Substitutions in a minibinder against ribosomal protein bL9

The target is large ribosomal subunit protein bL9 from Clostridium botulinum: MKVILLKDVKSLGKKGDLVNASDGYARNYLIPKKLAEQATENNVHILNNKKEAERRQKLKELEEAQKLAKSLMGKEIKFKVKIGENGRLFGSITSKDISEKLKEQYNMDIDKKKIVAETIRQTGVYEAEIKIYPEVSTKVKVSVLEE

The starting design is a 75-residue helical minibinder: SENRRSVESIIDFGENLQQDVKAGEKIPAKTIAALAKDAADMKAVLRASPSPENDEFIAELEEVVKVVIEVARSQ

Here is the predicted structure of the unmutated complex.
């Protein structure tokens, strides 16, 4: 009998899988325990529609990430800072500071955890990598200038 | 293989029944009969095509049914 798993079942598969199980196992254990439901044309169609909707949502997320990466490509964020002796900052510029500056200058909400940059302690020009989505990243220019 | 998947499914059925008894549930007699029937039907298929692998599957099927019956008698 074909069943759709409602939970992970060790030898059959994972939640949401369409699998074959013996009639005895399905009717006397899996279905009564709500570990599976009998596969019908209707619920297989619903399952396939849900999978297609998830695929479309992930493609939409990928496309939005690619657009954001393109809009950020080659962008510059500027920090004007006070410096001490030998051109060193009194503090440092971190991914948190870069995230905040991106919101400030470009009105972009980018989680600091997605920003890969070394801590900056001197004036200069640096690069920060923004990992927007799996396999989608871009680089922004970070200019640290004296006030 | 199809035979391996069928054997593993029957083993899982029996293991789940054992776990249910450990959790304080009683196994209905018809459920024990369904396990035994699935095992018997699969053993007949395996005996029609003798091999060392299929002999091992037969032994596993016999063991799981034996253990479930023993556990069910203690409930």
């Amino acid at each position: 009998m074909k069943v759709i798993l409602l939970k992970d079942v060790k030898s059959l598969g994972k939640k949401g899988d369409l699998v074959n199980a013996s009639d005895g196992y399905a009717r006397n254990y899996l279905i009564p325990k709500k570990l599976a439901e009998q596969a019908t044309e209707n619920n297989v169609h619903i399952l396939n529609n849900k999978k297609e909707a998830e695929r479309r949502q992930k493609l939409k997320e990928l496309e939005e990430a690619q657009k954001l990466a393109k809009s950020l490509m080659g962008k510059e964020i500027k920090f004007k800072v006070k410096i001490g002796e030998n051109g060193r900052l009194f503090g440092s510029i971190t991914s948190k500071d870069i995230s905040e500056k991106l919101k400030e200058q470009y009105n972009m909400d980018i989680d600091k955890k997605k920003i890969v940059a070394e801590t900056i302690r001197q004036t200069g020009v640096y690069e920060a990598e923004i990992k927007i989505y799996p396999e989608v990243s871009t680089k922004v220019k970070v200019s640290v200038l004296e006030e | 293989s199809e035979n391996r998947r069928s054997v593993e499914s029957i083993i899982d059925f029996g293991e789940n029944l054992q776990q249910d008894v450990k959790a304080g549930e009683k196994i209905p007699a018809k459920t024990i009969a369904a396990l035994a029937k699935d095992a018997a039907d699969m053993k007949a298929v395996l005996r029609a095509s003798p091999s060392p692998e299929n002999d091992e599957f037969i032994a596993e099927l016999e063991e799981v049914v034996k253990v479930v019956i023993e556990v069910a008698r203690s409930q």

The site on the target runs from a loop (V9, K10, S11, L12) through a short strand (N20, A21) and S22 to a helical face carrying G24, Y25, N28, Y29 and K33, with L35 just beyond. The binder meets it mainly with helix 1, helped by the following loop and helix 2. Nothing here was made or assayed, so every structure and every effect on binding is a prediction. Each step is built on and compared with the current lead, at first the starting design. Substitutions always refer to the binder.

Step 1 is E8A+F13Y+D38N. In helix 1, E8 grazes target S11 and F13 rests against target G24, Y25 and Y29, while D38 in helix 2 hydrogen-bonds to target S22. Predicted binding is much weaker. N38 keeps the hydrogen bond and A8 still brushes S11, but Y13 loses G24. The added hydroxyl may fit poorly there, though two lost negative charges could also matter.

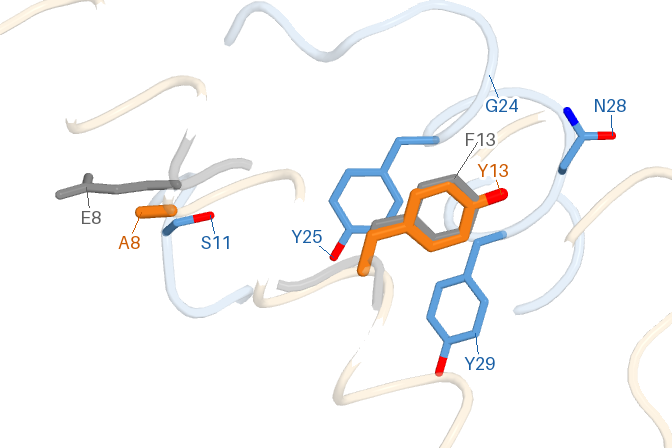
F13Y and E8A near target S11, G24, Y25, N28 and Y29, with old side chains gray, new ones orange and target residues blue. Each close-up shows one of several predicted models, with close polar atoms joined by dashes; the text goes by what most predictions agree on, which may be fewer bonds.

Step 2, S9V+F13V+N16F, stays within helix 1. S9 lightly touches target S11, L12 and Y25, F13 covers the two target tyrosines, and N16 hydrogen-bonds to Y25 and leans on Y29. The variant ranks far worse, and the model cannot place it reliably. Valine probably cannot fill the space of a phenyl ring, and phenylalanine at 16 offers no hydrogen bond.

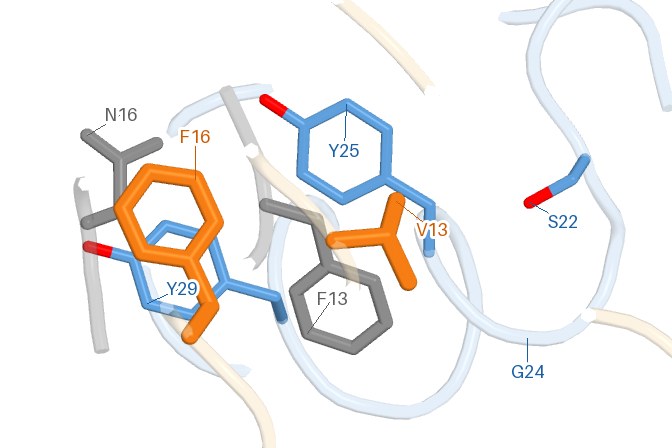
F13V and N16F beside target S22, G24, Y25 and Y29.

In step 3, L17K+E25Q replaces a helix 1 leucine lying against target Y29 and a loop glutamate paired with target K33. By the model, this design is far less likely to bind, and its position on the target is uncertain. Removing an acid and adding a lysine near K33 plausibly trades attraction for repulsion.

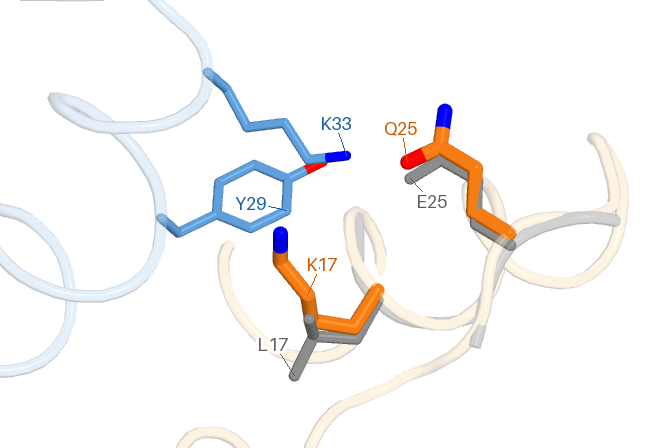
L17K and E25Q with target Y29 and K33, the variant overlaid on the lead's pose.

Step 4 pairs the F13 substitution from step 1 with one in helix 2, as F13Y+K30R. K30 only skims target N28. The predicted effect is negative. Y13 keeps all three of the phenylalanine's partners and R30 remains marginal, while binder D12 gains a salt bridge to target K10 and stops packing on S11. These small shifts do not clearly explain the loss.

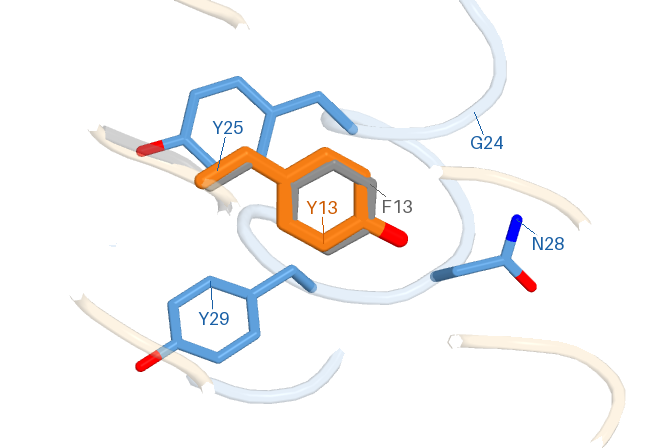
F13Y among target G24, Y25, N28 and Y29.

Step 5, E8S+E25M+D38N, changes the acids that graze target S11, pair with K33 and hydrogen-bond to S22, respectively. The modelled interface deteriorates. S8 gains a backbone hydrogen bond with S11, binder T31 gains one to the backbone of target N28, and N38 still holds S22. However, M25 hardly reaches K33, and binder D12 and F13 lose packing on S11 and G24. The missing salt bridge may be part of the cost.

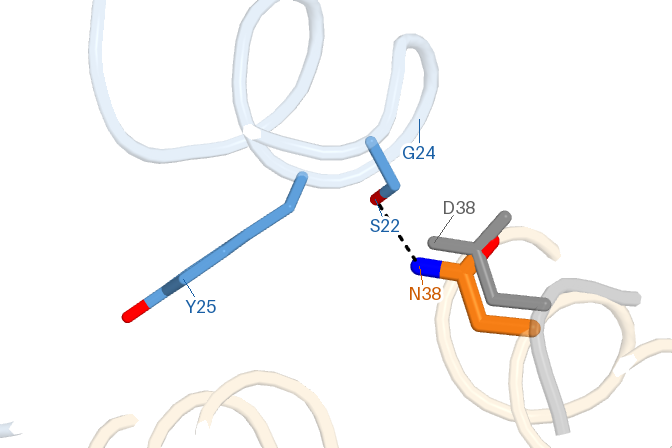
D38N next to target S22, G24 and Y25.

Step 6 is F13Y+D38E, altering the ring over target G24, Y25 and Y29 and the acid bonded to S22. It ranks far worse, with no dependable bound arrangement. Both changes are chemically mild, and their effects cannot be separated, but all three variants carrying Y13 have now fallen behind.

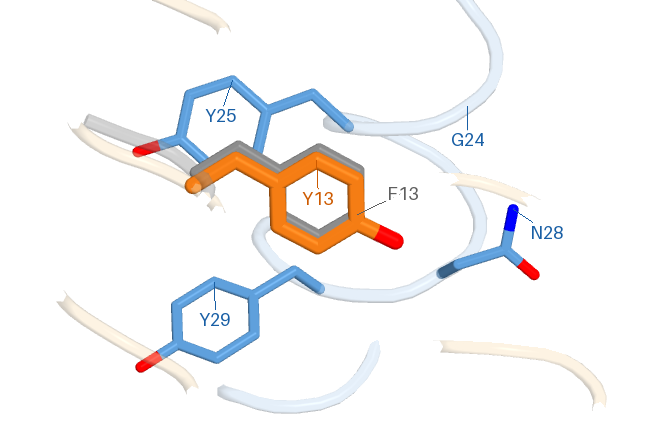
F13Y in the setting of target G24, Y25, N28 and Y29.

Step 7 brings E8Y+E25D+A34Y. E8 sits at the edge near target S11, E25 pairs with K33, and A34 in helix 2 nestles against G24 and N28. Predicted binding is far weaker, and no convincing complex emerges. An alanine facing a glycine lets two helices approach closely, so tyrosine may wedge them apart. The shorter D25 may also struggle to reach K33.

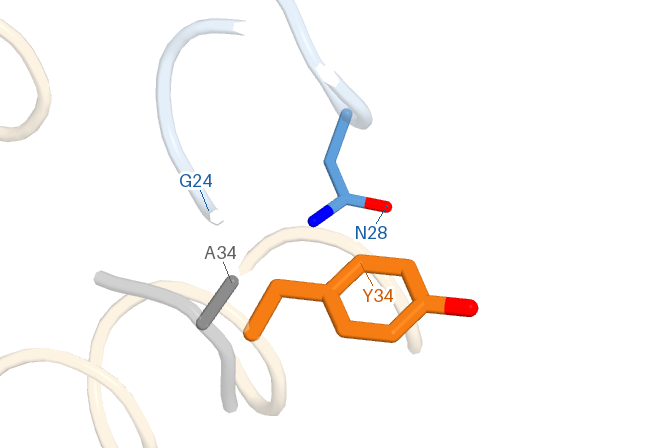
A34Y opposite target G24 and N28.

Step 8, E8N+K30Y, involves two residues with only glancing contacts, to target S11 and N28. The design is less likely to bind, by the model. Both replacements stay peripheral. Binder D12 shifts its packing from target S11 to Y25, and D38 adds a hydrogen bond to the G24 backbone. The contacts give no clear reason for the decline.

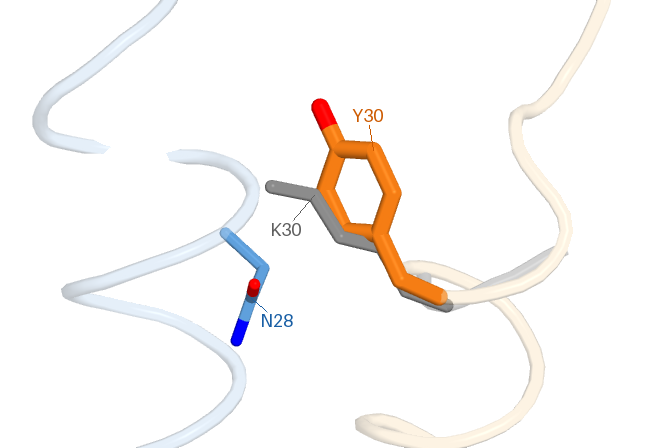
K30Y beside target N28.

Step 9 is D12N+F13L. In helix 1, D12 lies against target K10 and S11, hydrogen-bonding to both the side chain and backbone of S11, and F13 covers the adjacent tyrosines. The predicted effect is strongly negative, leaving the binding mode unresolved. Leucine is hydrophobic but lacks a flat aromatic face, which may matter here, as may the charge lost at 12.

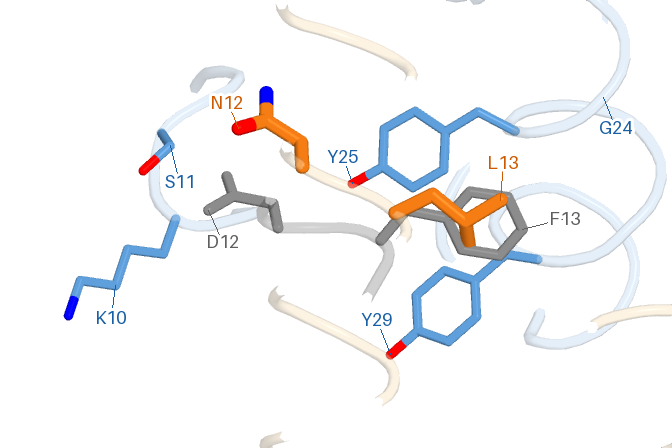
D12N and F13L with target K10, S11, G24, Y25 and Y29.

Step 10, E8I+A34Y, again changes the glutamate near target S11 and the alanine against G24 and N28. The variant ranks far worse and finds no reliable placement. Since binder E25 is intact this time, crowding by Y34 becomes a likelier explanation, although both Y34 variants also alter position 8.

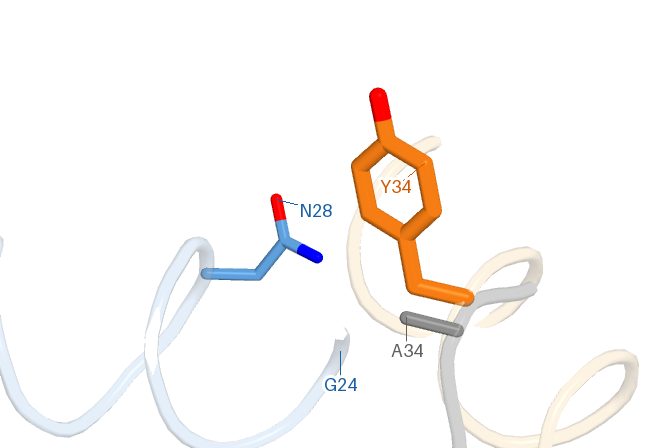
A34Y facing target G24 and N28.

In step 11, D12T+F13G replaces the aspartate bonded to target S11 and the ring on Y25 and Y29. The modelled interface deteriorates sharply, and the model settles on no clear complex. Glycine removes the whole ring and tends to destabilize helices, which could mask any effect of T12.

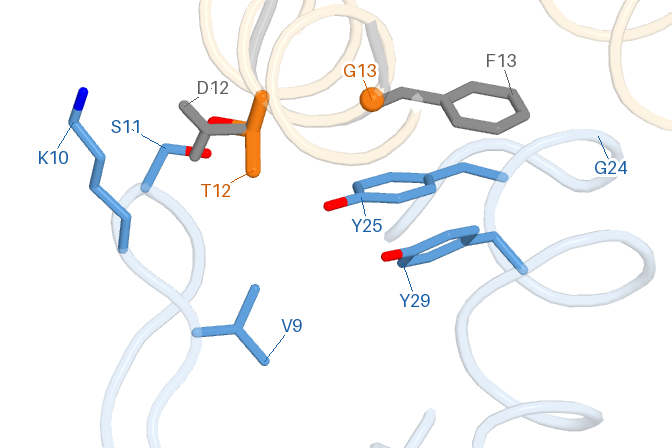
D12T and F13G near target V9, K10, S11, G24, Y25 and Y29, the variant overlaid on the lead's pose.

Step 12 is F13A+A34N+D38M. All three original residues gather around target G24, with F13 also on Y25 and Y29, A34 on N28 and D38 bonded to S22. Predicted binding is much weaker, and the docking is uncertain. Alanine probably leaves a gap over the tyrosines, and methionine is a poor hydrogen-bond partner for serine.

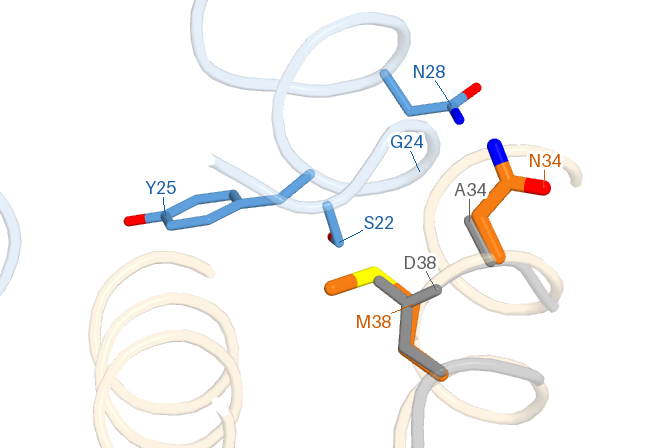
D38M and A34N with target S22, G24, Y25 and N28, the variant overlaid on the lead's pose.

Step 13 tries E15K+A34E+D38E. E15 in helix 1 forms a salt bridge with target K10, while A34 meets G24 and N28 and D38 meets S22. This design ranks worse. E34 keeps both contacts, so position 34 can accommodate more than alanine. E38 holds S22 and adds packing and a backbone hydrogen bond at G24, while binder S9 and D12 pick up the S22 backbone and Y25. K15 has no lasting partner, and reversing the charge beside K10 may outweigh these gains.

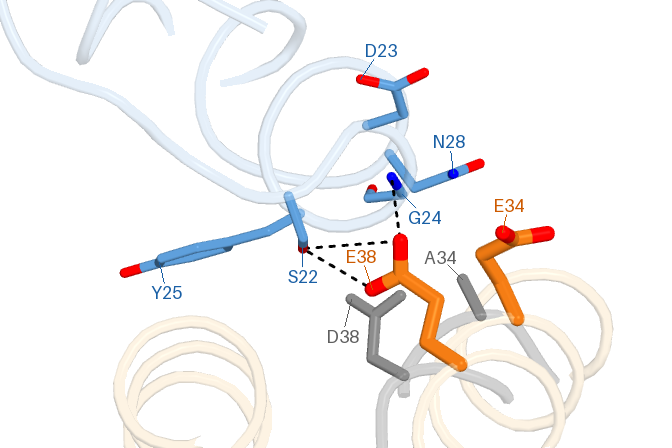
D38E and A34E alongside target S22, D23, G24, Y25 and N28.

Step 14 is L17I+D20P+K30E. L17 rests on target Y29, and K30 brushes N28. D20, late in helix 1, packs against and hydrogen-bonds to Y29 and forms a salt bridge with K33. The model finds binding far less likely and gives no trustworthy complex. Proline can make neither polar interaction and may distort the helix, making it the main suspect.

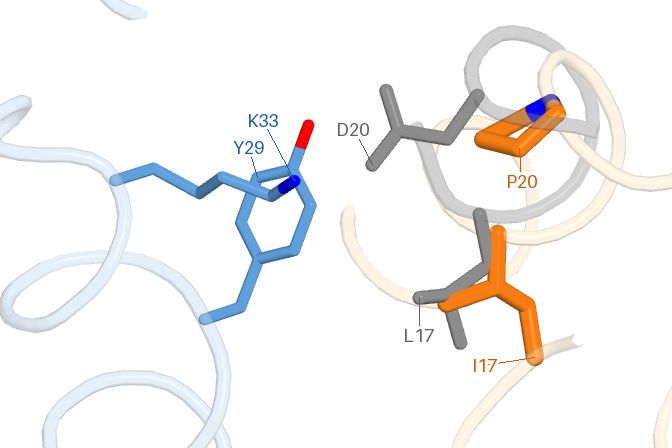
D20P and L17I near target Y29 and K33.

Step 15 is N16Q+V68I. N16 hydrogen-bonds to target Y25 and touches Y29, whereas V68 in helix 3 has no stable target contact. The modelled interface improves, and this variant becomes the current lead. Q16 stays on Y29 but loses the hydrogen bond, and I68 remains off the interface. Elsewhere, binder S9 bonds to the target S22 backbone, D12 packs on Y25 and D38 packs on S22. The longer amide may let helix 1 settle differently, although I68 could contribute through the binder's fold.

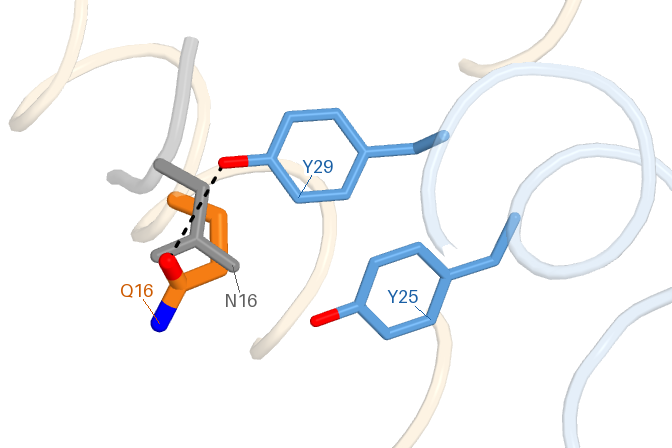
N16Q against target Y25 and Y29.

Step 16 applies S9Y+Q16V to the new lead, where S9 touches target A21 and bonds to the S22 backbone, and Q16 lies on Y29. The predicted effect is strongly negative, with no well-defined bound position. Tyrosine may be too bulky and rigid beside the strand, and valine is short, nonpolar and less suited to a helix.

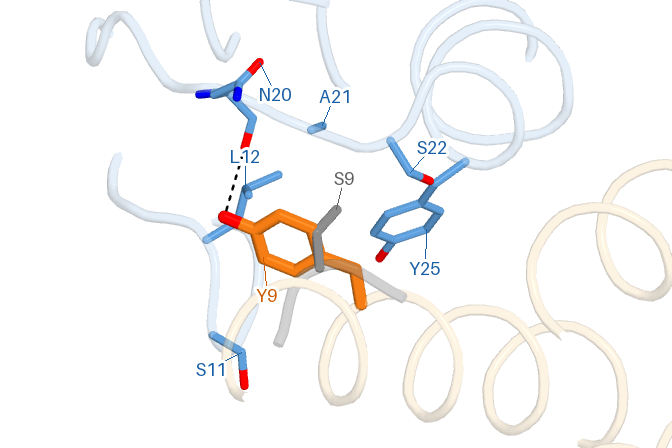
S9Y among target S11, L12, N20, A21, S22 and Y25.

Step 17 is S9Q+D12T+D55L. S9 contacts target A21 and S22, D12 packs against and hydrogen-bonds to S11 and Y25, and D55 in helix 3 has no regular partner on the target. Predicted binding is stronger, and these substitutions join the current lead. Q9 lies against target L12, A21 and Y25 and hydrogen-bonds to the backbone of N20 and S22. T12 bonds to S11 and the K10 backbone, and L55 stays clear of the target.

Binder Q16 now hydrogen-bonds to target Y25, and T31 packs on N28 and bonds to its backbone, while F13 loses G24 and D38 gives up some contact with S22 and G24. Glutamine's reach and its ability to both donate and accept hydrogen bonds probably suit the exposed backbone, though no variant isolates it.

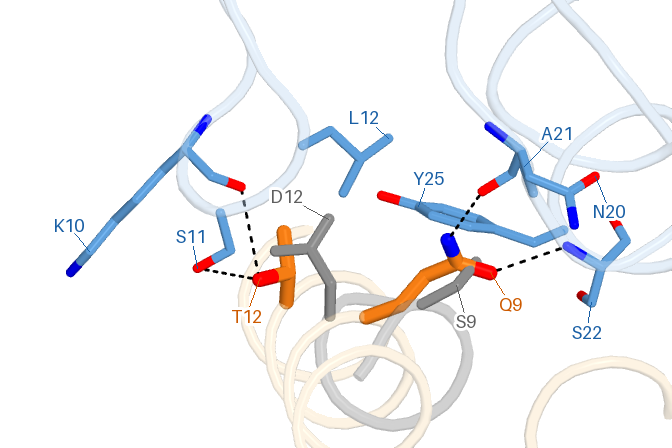
S9Q and D12T with target K10, S11, L12, N20, A21, S22 and Y25.

The best design overall carries S9Q+D12T+N16Q+D55L+V68I. It ranks far better than the start, and its interface is predicted with confidence. Its sequence is: SENRRSVEQIITFGEQLQQDVKAGEKIPAKTIAALAKDAADMKAVLRASPSPENLEFIAELEEVVKVIIEVARSQ

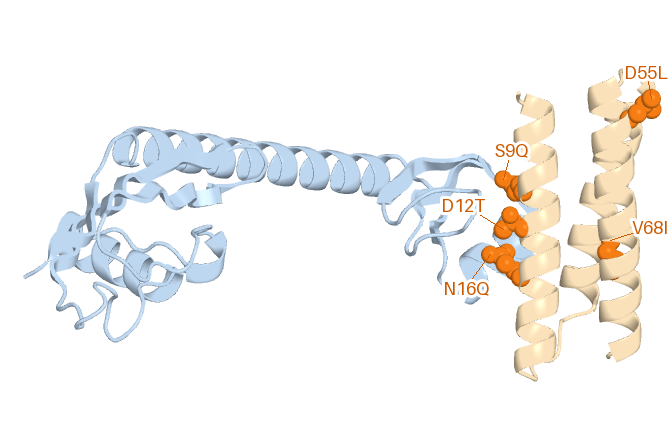
The whole final complex, with the target pale blue, the binder pale orange and side chains that differ from the start as orange spheres.

For this target, the predictions favor a helix that covers the target's Y25 and Y29 and has polar anchors on either side. On the binder, that means phenylalanine at 13, leucine at 17 and a long amide at 16 over the tyrosines. On one side, glutamine at 9 reaches the backbone of target N20 and S22, and a small hydrogen-bonding residue at 12 meets the K10 and S11 loop. On the other, acids at 20 and 25 pair with target K33. Helix 2 adds T31 against target N28, a compact residue at 34 against G24, and an aspartate at 38 bonded to S22.

The predictions argue against replacing binder F13, even with tyrosine, and against aromatic bulk at 9 or 34, valine or phenylalanine at 16, proline at 20, and lysines near the target's K10 or K33. Every variant changed several residues at once, so these preferences are inferences from combinations.